Interviewer: A tryptophan on a helix marks this site on baculoviral IAP repeat-containing protein 3, from Elysia. The target is: MASYESRLATFSHWPLDNIISREEVAQAGFFYTGDSDCTRCYCCGGGVRNWKREDNAWLEHARWFPCCALVQSTLSEELVDVVREMRKNNQKITTDSVNHELTRTQAKQNKDDQMDEMDTSRD

The starting binder, a nanobody numbered sequentially along its chain, is: QVQLQESGGGLVQAGGSLRLSCAASGSLSIFGVWTWYRQAPGKQREWVATMYNSGRTDYASSVEGRFTLSRDNAKNTVYLQMNSLKPEDTAVYYCNLLDLSGTYWGQGTQVTVSS

This is the structural model for those sequences.
Amino acid sequence: MASYESRLATFSHWPLDNIISREEVAQAGFFYTGDSDCTRCYCCGGGVRNWKREDNAWLEHARWFPCCALVQSTLSEELVDVVREMRKNNQKITTDSVNHELTRTQAKQNKDDQMDEMDTSRD
Amino acid sequence: QVQLQESGGGLVQAGGSLRLSCAASGSLSIFGVWTWYRQAPGKQREWVATMYNSGRTDYASSVEGRFTLSRDNAKNTVYLQMNSLKPEDTAVYYCNLLDLSGTYWGQGTQVTVSS
Repeated sequence: MASYESRLATFSHWPLDNIISREEVAQAGFFYTGDSDCTRCYCCGGGVRNWKREDNAWLEHARWFPCCALVQSTLSEELVDVVREMRKNNQKITTDSVNHELTRTQAKQNKDDQMDEMDTSRD
Repeated sequence: QVQLQESGGGLVQAGGSLRLSCAASGSLSIFGVWTWYRQAPGKQREWVATMYNSGRTDYASSVEGRFTLSRDNAKNTVYLQMNSLKPEDTAVYYCNLLDLSGTYWGQGTQVTVSS
């Protein structure tokens, strides 16, 4: 199941094509178990079901299984760190809240980098 | 609201090269997973290549070693460099973007490889 093509093939009777595409779910590392809408990651074995139209399959993967080796290799460190911090602080994790945190974190990082660079240049 | 525009398709002889572009306009997040698909007449749409949010790339076995993904984040554009083209690569190529705001598709660009 490590190849996308092999995972996609498991979705032949996927019941949720009108909710979330088999391509998106398979790209995010999941294969279809054949039961209801139950999927599992080939890498970490983590399961996701009850998929919703507003779900982002990569975000659900990172949200529930942040230590998955596939997640760590395919999503930016910044995104994974944001999701991990939000879980640590018991923040609600949605596509909107993650996008907000990524925007805020990027703006803060740029400001801190400018201040640090000014300080070091004085020496 | 994101719109995708593919470009760079055309007619090329077998063994030749083309570079496809997929440019995104509108309000994008800094998250994105970019995928190229292709569809030949009478066939199912086929996955070609994916660039993940981290920059990691994966390729279908039929194109690995011949096709290369790259991106220009300042232009919100991904490129598919297609080398050593074969008649079997003839298809409409579609760009797909999975952004935090939703999933978006381009209208496609025709690639025709003559023998």

How do they meet?

Designer: Every structure and binding effect here is predicted from modelled interfaces, not measured. That tryptophan, target W58, touches binder V33 and Y52, while the binder's CDR2 loop hydrogen-bonds along target S73, T74 and S76.

Interviewer: One variant changes S to L at position 29, I to Y at 30 and F to L at 31 in CDR1, plus R to H at 56 in CDR2. What is the expected effect?

Designer: Binder S29 grazes target N99, I30 grazes target E78 and Q106, F31 rests on target L79, and R56 hydrogen-bonds to target S73. Binding is expected to diminish greatly. No reliable pose emerges, and no single change can be blamed.

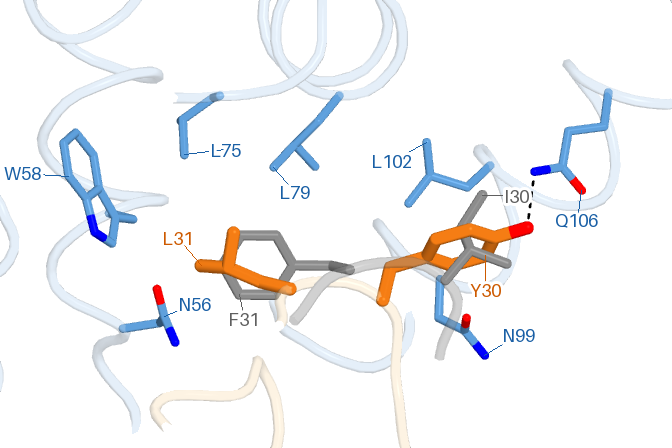
F to L at 31 and I to Y at 30, old side chains gray and new orange, with target residues including L79 and Q106 in blue. Here and below, any dashes link polar atoms that lie close in one sampled model; only those that persist from model to model count as bonds in the text.

Interviewer: Does Y to H at position 52 bring stronger binding?

Designer: This CDR2 tyrosine lies against target W58 and T74. Predicted binding weakens sharply. Without a dependable pose, I can only suggest that histidine is too small and polar.

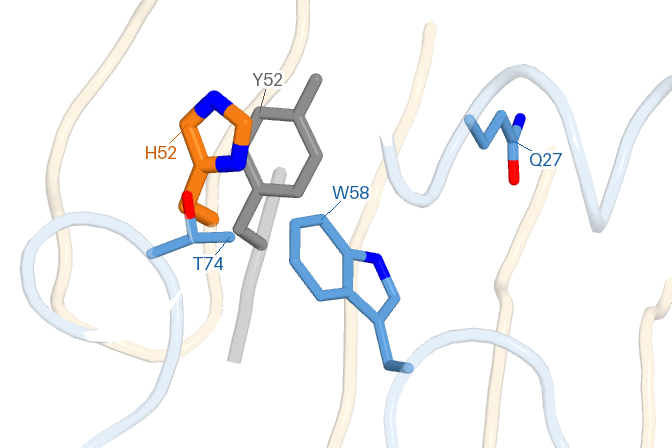
Y to H at 52, with target Q27, W58 and T74.

Interviewer: Does binding rise with Y to L at position 52?

Designer: The same contacts are at stake, and modelled binding falls steeply. The pose is uncertain, but leucine's greasiness apparently cannot substitute for a flat ring.

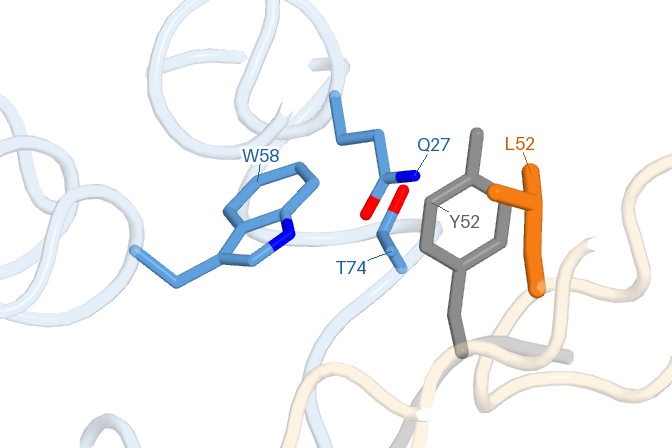
Y to L at 52, with target Q27, W58 and T74.

Interviewer: Does T to A at position 50 give better affinity?

Designer: This CDR2 threonine hydrogen-bonds to target Q27. Predicted affinity is far poorer. There is no convincing pose, and losing the hydroxyl is a plausible cause.

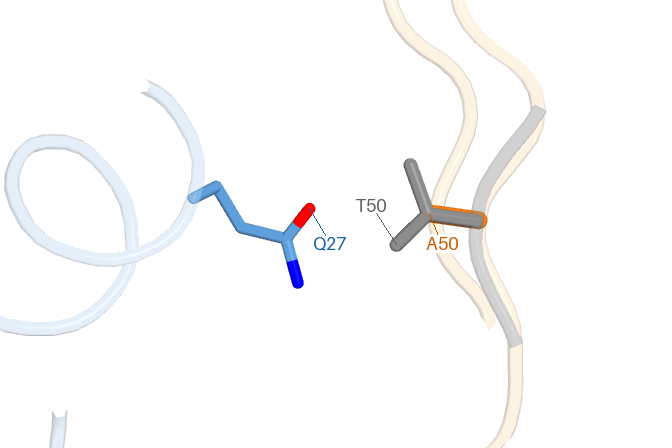
T to A at 50, overlaid on the earlier design's pose, with target Q27.

Interviewer: Does Y in place of L at position 98 match, exceed or fall short of the starting design?

Designer: This CDR3 leucine leans on target E24. Computed binding falls far short. No trustworthy arrangement appears, perhaps because a bulky, rigid ring fits poorly here.

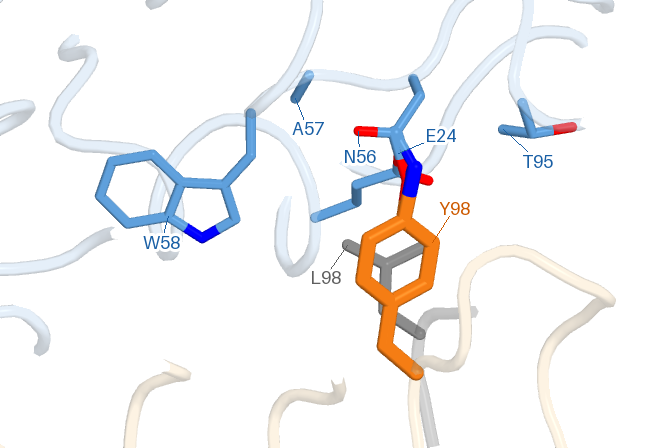
L to Y at 98, with target E24, W58 and T95.

Interviewer: What's the likely effect of I to L at position 30?

Designer: The isoleucine only brushes target E78 and Q106. A gain is predicted, making this the template for further changes. Leucine settles against target L102 and Q106, and binder L100 picks up target V98. The different branching probably fits that helix better.

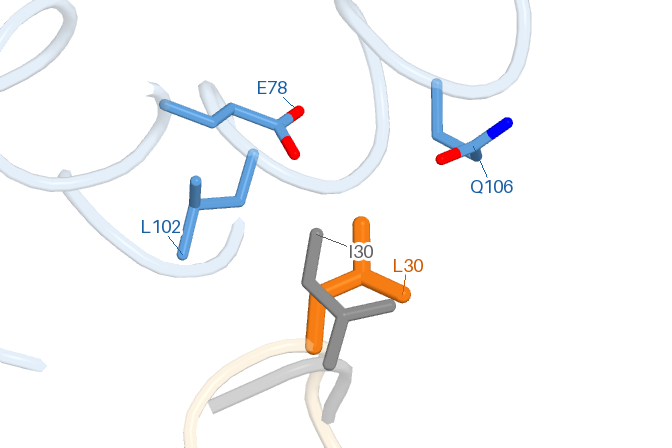
I to L at 30, with target E78, L102 and Q106.

Interviewer: What do you expect from Y to P at position 52?

Designer: The ring still meets target W58 and T74. Binding is expected to diminish greatly. The pose is unresolved, but proline removes the ring and may distort the backbone.

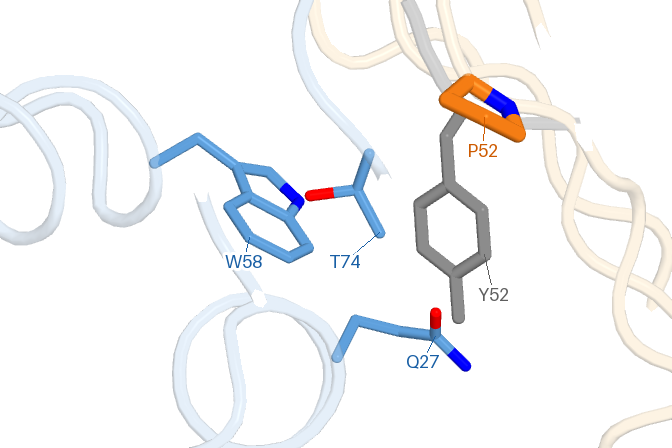
Y to P at 52, overlaid on the earlier design's pose, with target Q27, W58 and T74.

Interviewer: Does D to E at position 58 strengthen binding?

Designer: This CDR2 aspartate has no steady partner. Predicted binding weakens sharply. Glutamate skims target A2, S3 and Y4, while hydrogen bonds from binder N53 to target T74 and binder R56 to target S73 disappear. The longer side chain may displace the loop.

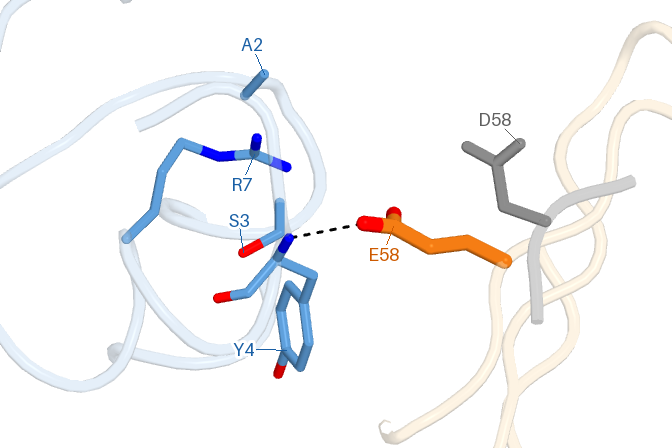
D to E at 58, with target A2, S3, Y4 and R7.

Interviewer: Does binding rise after S to T at position 29?

Designer: The serine just grazes target N99. Modelled binding falls steeply. No reliable pose results, and so faint a contact doesn't explain the loss.

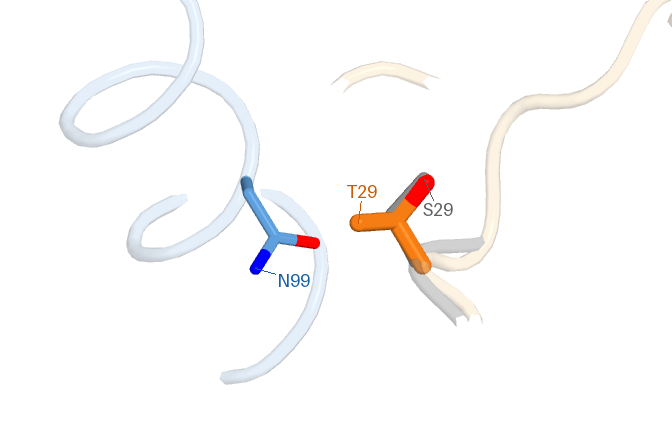
S to T at 29, with target N99.

Interviewer: Take Y to F at position 52, N to P at 53, D to E at 58 and L to R at 98. Is affinity better?

Designer: Binder Y52 meets target W58 and T74, N53 hydrogen-bonds to target T74 and S76, D58 lacks a steady partner, and L98 touches target E24. Predicted affinity is better, so all four changes enter the template.

Binder F52 adds target Q27, P53 lies against target L75 and S76 without the old hydrogen bonds, and E58 skims target Y4 and R7. Binder R56 switches its hydrogen bond to target T74, and R98 forms a salt bridge with target E24. That charge pairing may help, but no change is isolated.

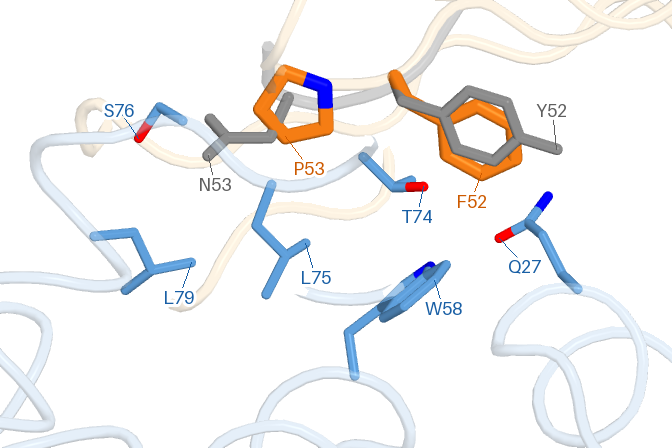
N to P at 53 and Y to F at 52, with target Q27, W58, T74, L75 and S76.

Interviewer: How does F to Y at position 52, with S to A at 54, E to D at 58 and R to K at 98, compare with the template?

Designer: Besides the contacts just described, binder S54 hydrogen-bonds to the backbone of target S73 and T74. Computed binding falls far short. Alanine keeps only the backbone-to-backbone bond, aspartate loses touch, and lysine makes no salt bridge. These losses may together outweigh new hydrogen bonds from binder Y52 and T50 to target Q27.

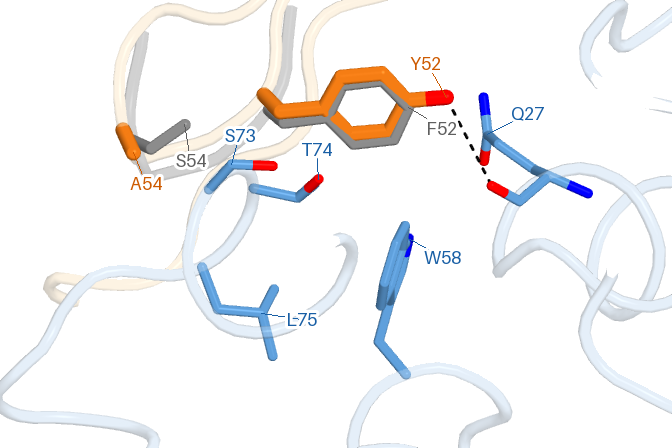
S to A at 54 and F to Y at 52, with target Q27, W58, S73 and T74.

Interviewer: What's the likely effect of S to L at position 101?

Designer: This CDR3 serine makes no lasting contact. A gain is predicted, and the template takes the change. Leucine reaches target N99, probably burying more surface, although binder P53 leaves target S76.

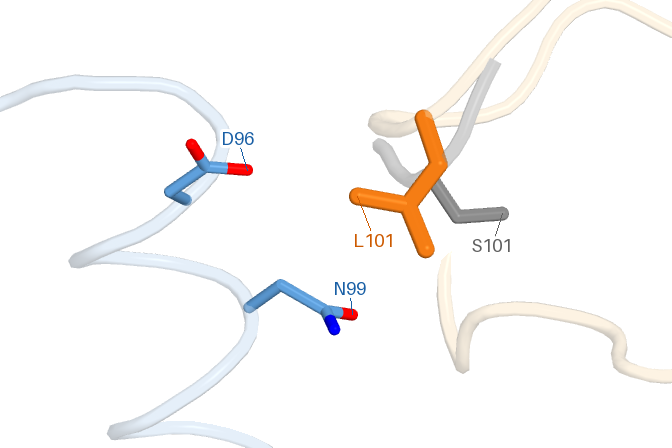
S to L at 101, with target D96 and N99.

Interviewer: What is expected from V to H at position 33?

Designer: This CDR1 valine now rests against target Q27. Binding is expected to diminish greatly. Histidine and binder T50 both hydrogen-bond to that glutamine, but binder R98 loses its packing against target E24. Crowding, or burying a polar ring, may cost more than the bonds return.

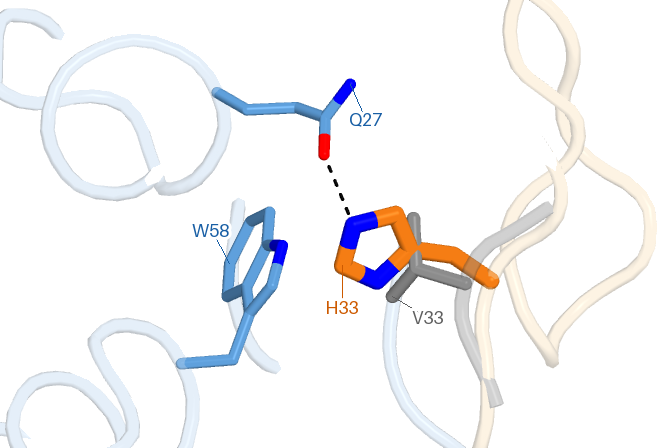
V to H at 33, with target Q27 and W58.

Interviewer: Do L to I at position 28, F to Y at 52, R to L at 98 and L to S at 101 strengthen binding?

Designer: Binder L28, in CDR1, has no steady partner. F52 touches target Q27, W58 and T74, R98 pairs with target E24, and L101 meets target N99. Predicted binding weakens.

The salt bridge goes, as do contacts from position 52 to target Q27, 101 to target N99 and 30 to target L102. Binder F31 gains target N56, and E58 bonds to target Y4's backbone. Undoing the leucine at 101 probably contributes, since it helps on its own.

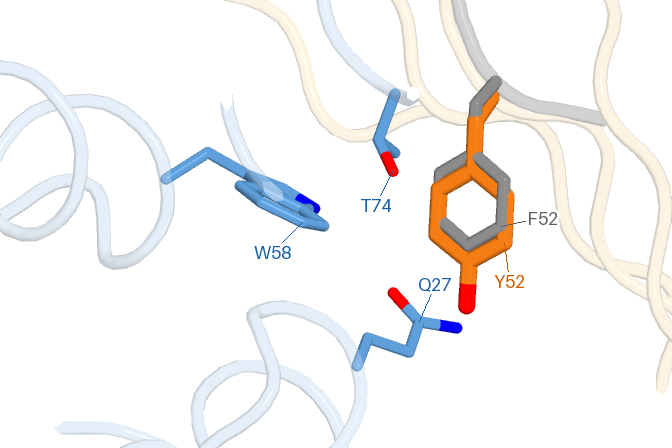
F to Y at 52, with target Q27, W58 and T74.

Interviewer: Does binding rise after L to Q at position 30?

Designer: The leucine sits against target L102 and Q106. Modelled binding falls. Glutamine merely brushes target E78, suggesting this patch prefers a nonpolar partner.

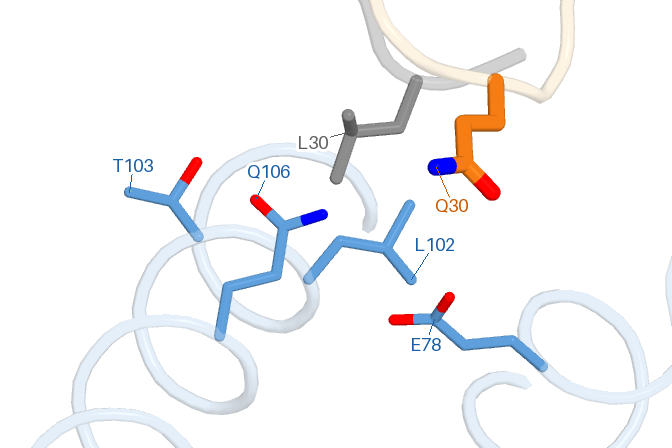
L to Q at 30, with target E78, L102 and Q106.

Interviewer: Does L to V at position 100 improve affinity?

Designer: This CDR3 leucine touches target V98 and N99. Predicted affinity is far poorer. No dependable pose emerges, but valine may be too short to reach.

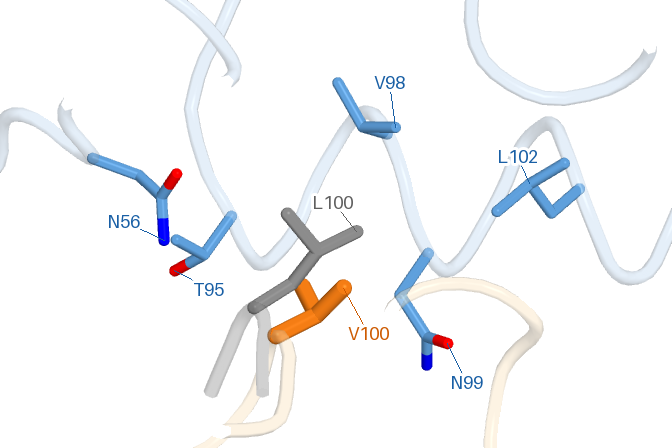
L to V at 100, with target V98, N99 and L102.

Interviewer: Which design comes out best?

Designer: The template carrying L30, F52, P53, E58, R98 and L101, with a confidently modelled interface and far better predicted binding than the start: QVQLQESGGGLVQAGGSLRLSCAASGSLSLFGVWTWYRQAPGKQREWVATMFPSGRTEYASSVEGRFTLSRDNAKNTVYLQMNSLKPEDTAVYYCNLRDLLGTYWGQGTQVTVSS

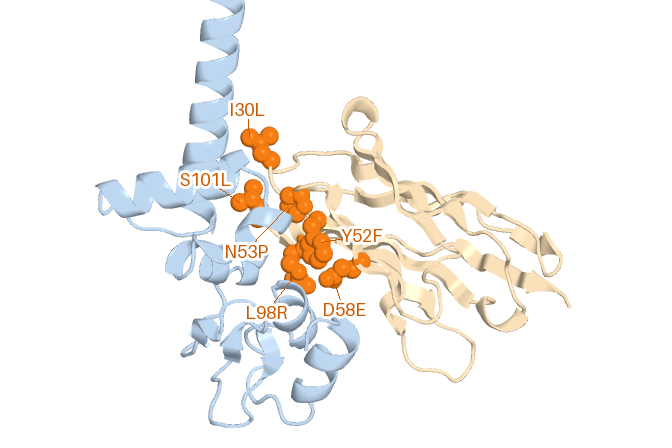
The whole final complex, target pale blue and binder pale orange, with side chains that differ from the start as orange spheres.

Interviewer: So what does this target want?

Designer: The predictions favor a six-membered aromatic ring at binder position 52, against target W58 and T74, and leucines at 30, 100 and 101 along the target helix spanning V98 to Q106. Near target Q27, they favor valine at 33 and threonine at 50. Arginine at 98 facing target E24, and F31, P53 and S54 around target T74 and L75, belong to the best design, though their evidence comes only from combined changes.

They disfavor losing that ring, histidine at 33, tyrosine at 98, glutamine at 30, and shortening 50 or 100. Even conservative changes, such as threonine at 29 or glutamate alone at 58, can carry a large predicted cost.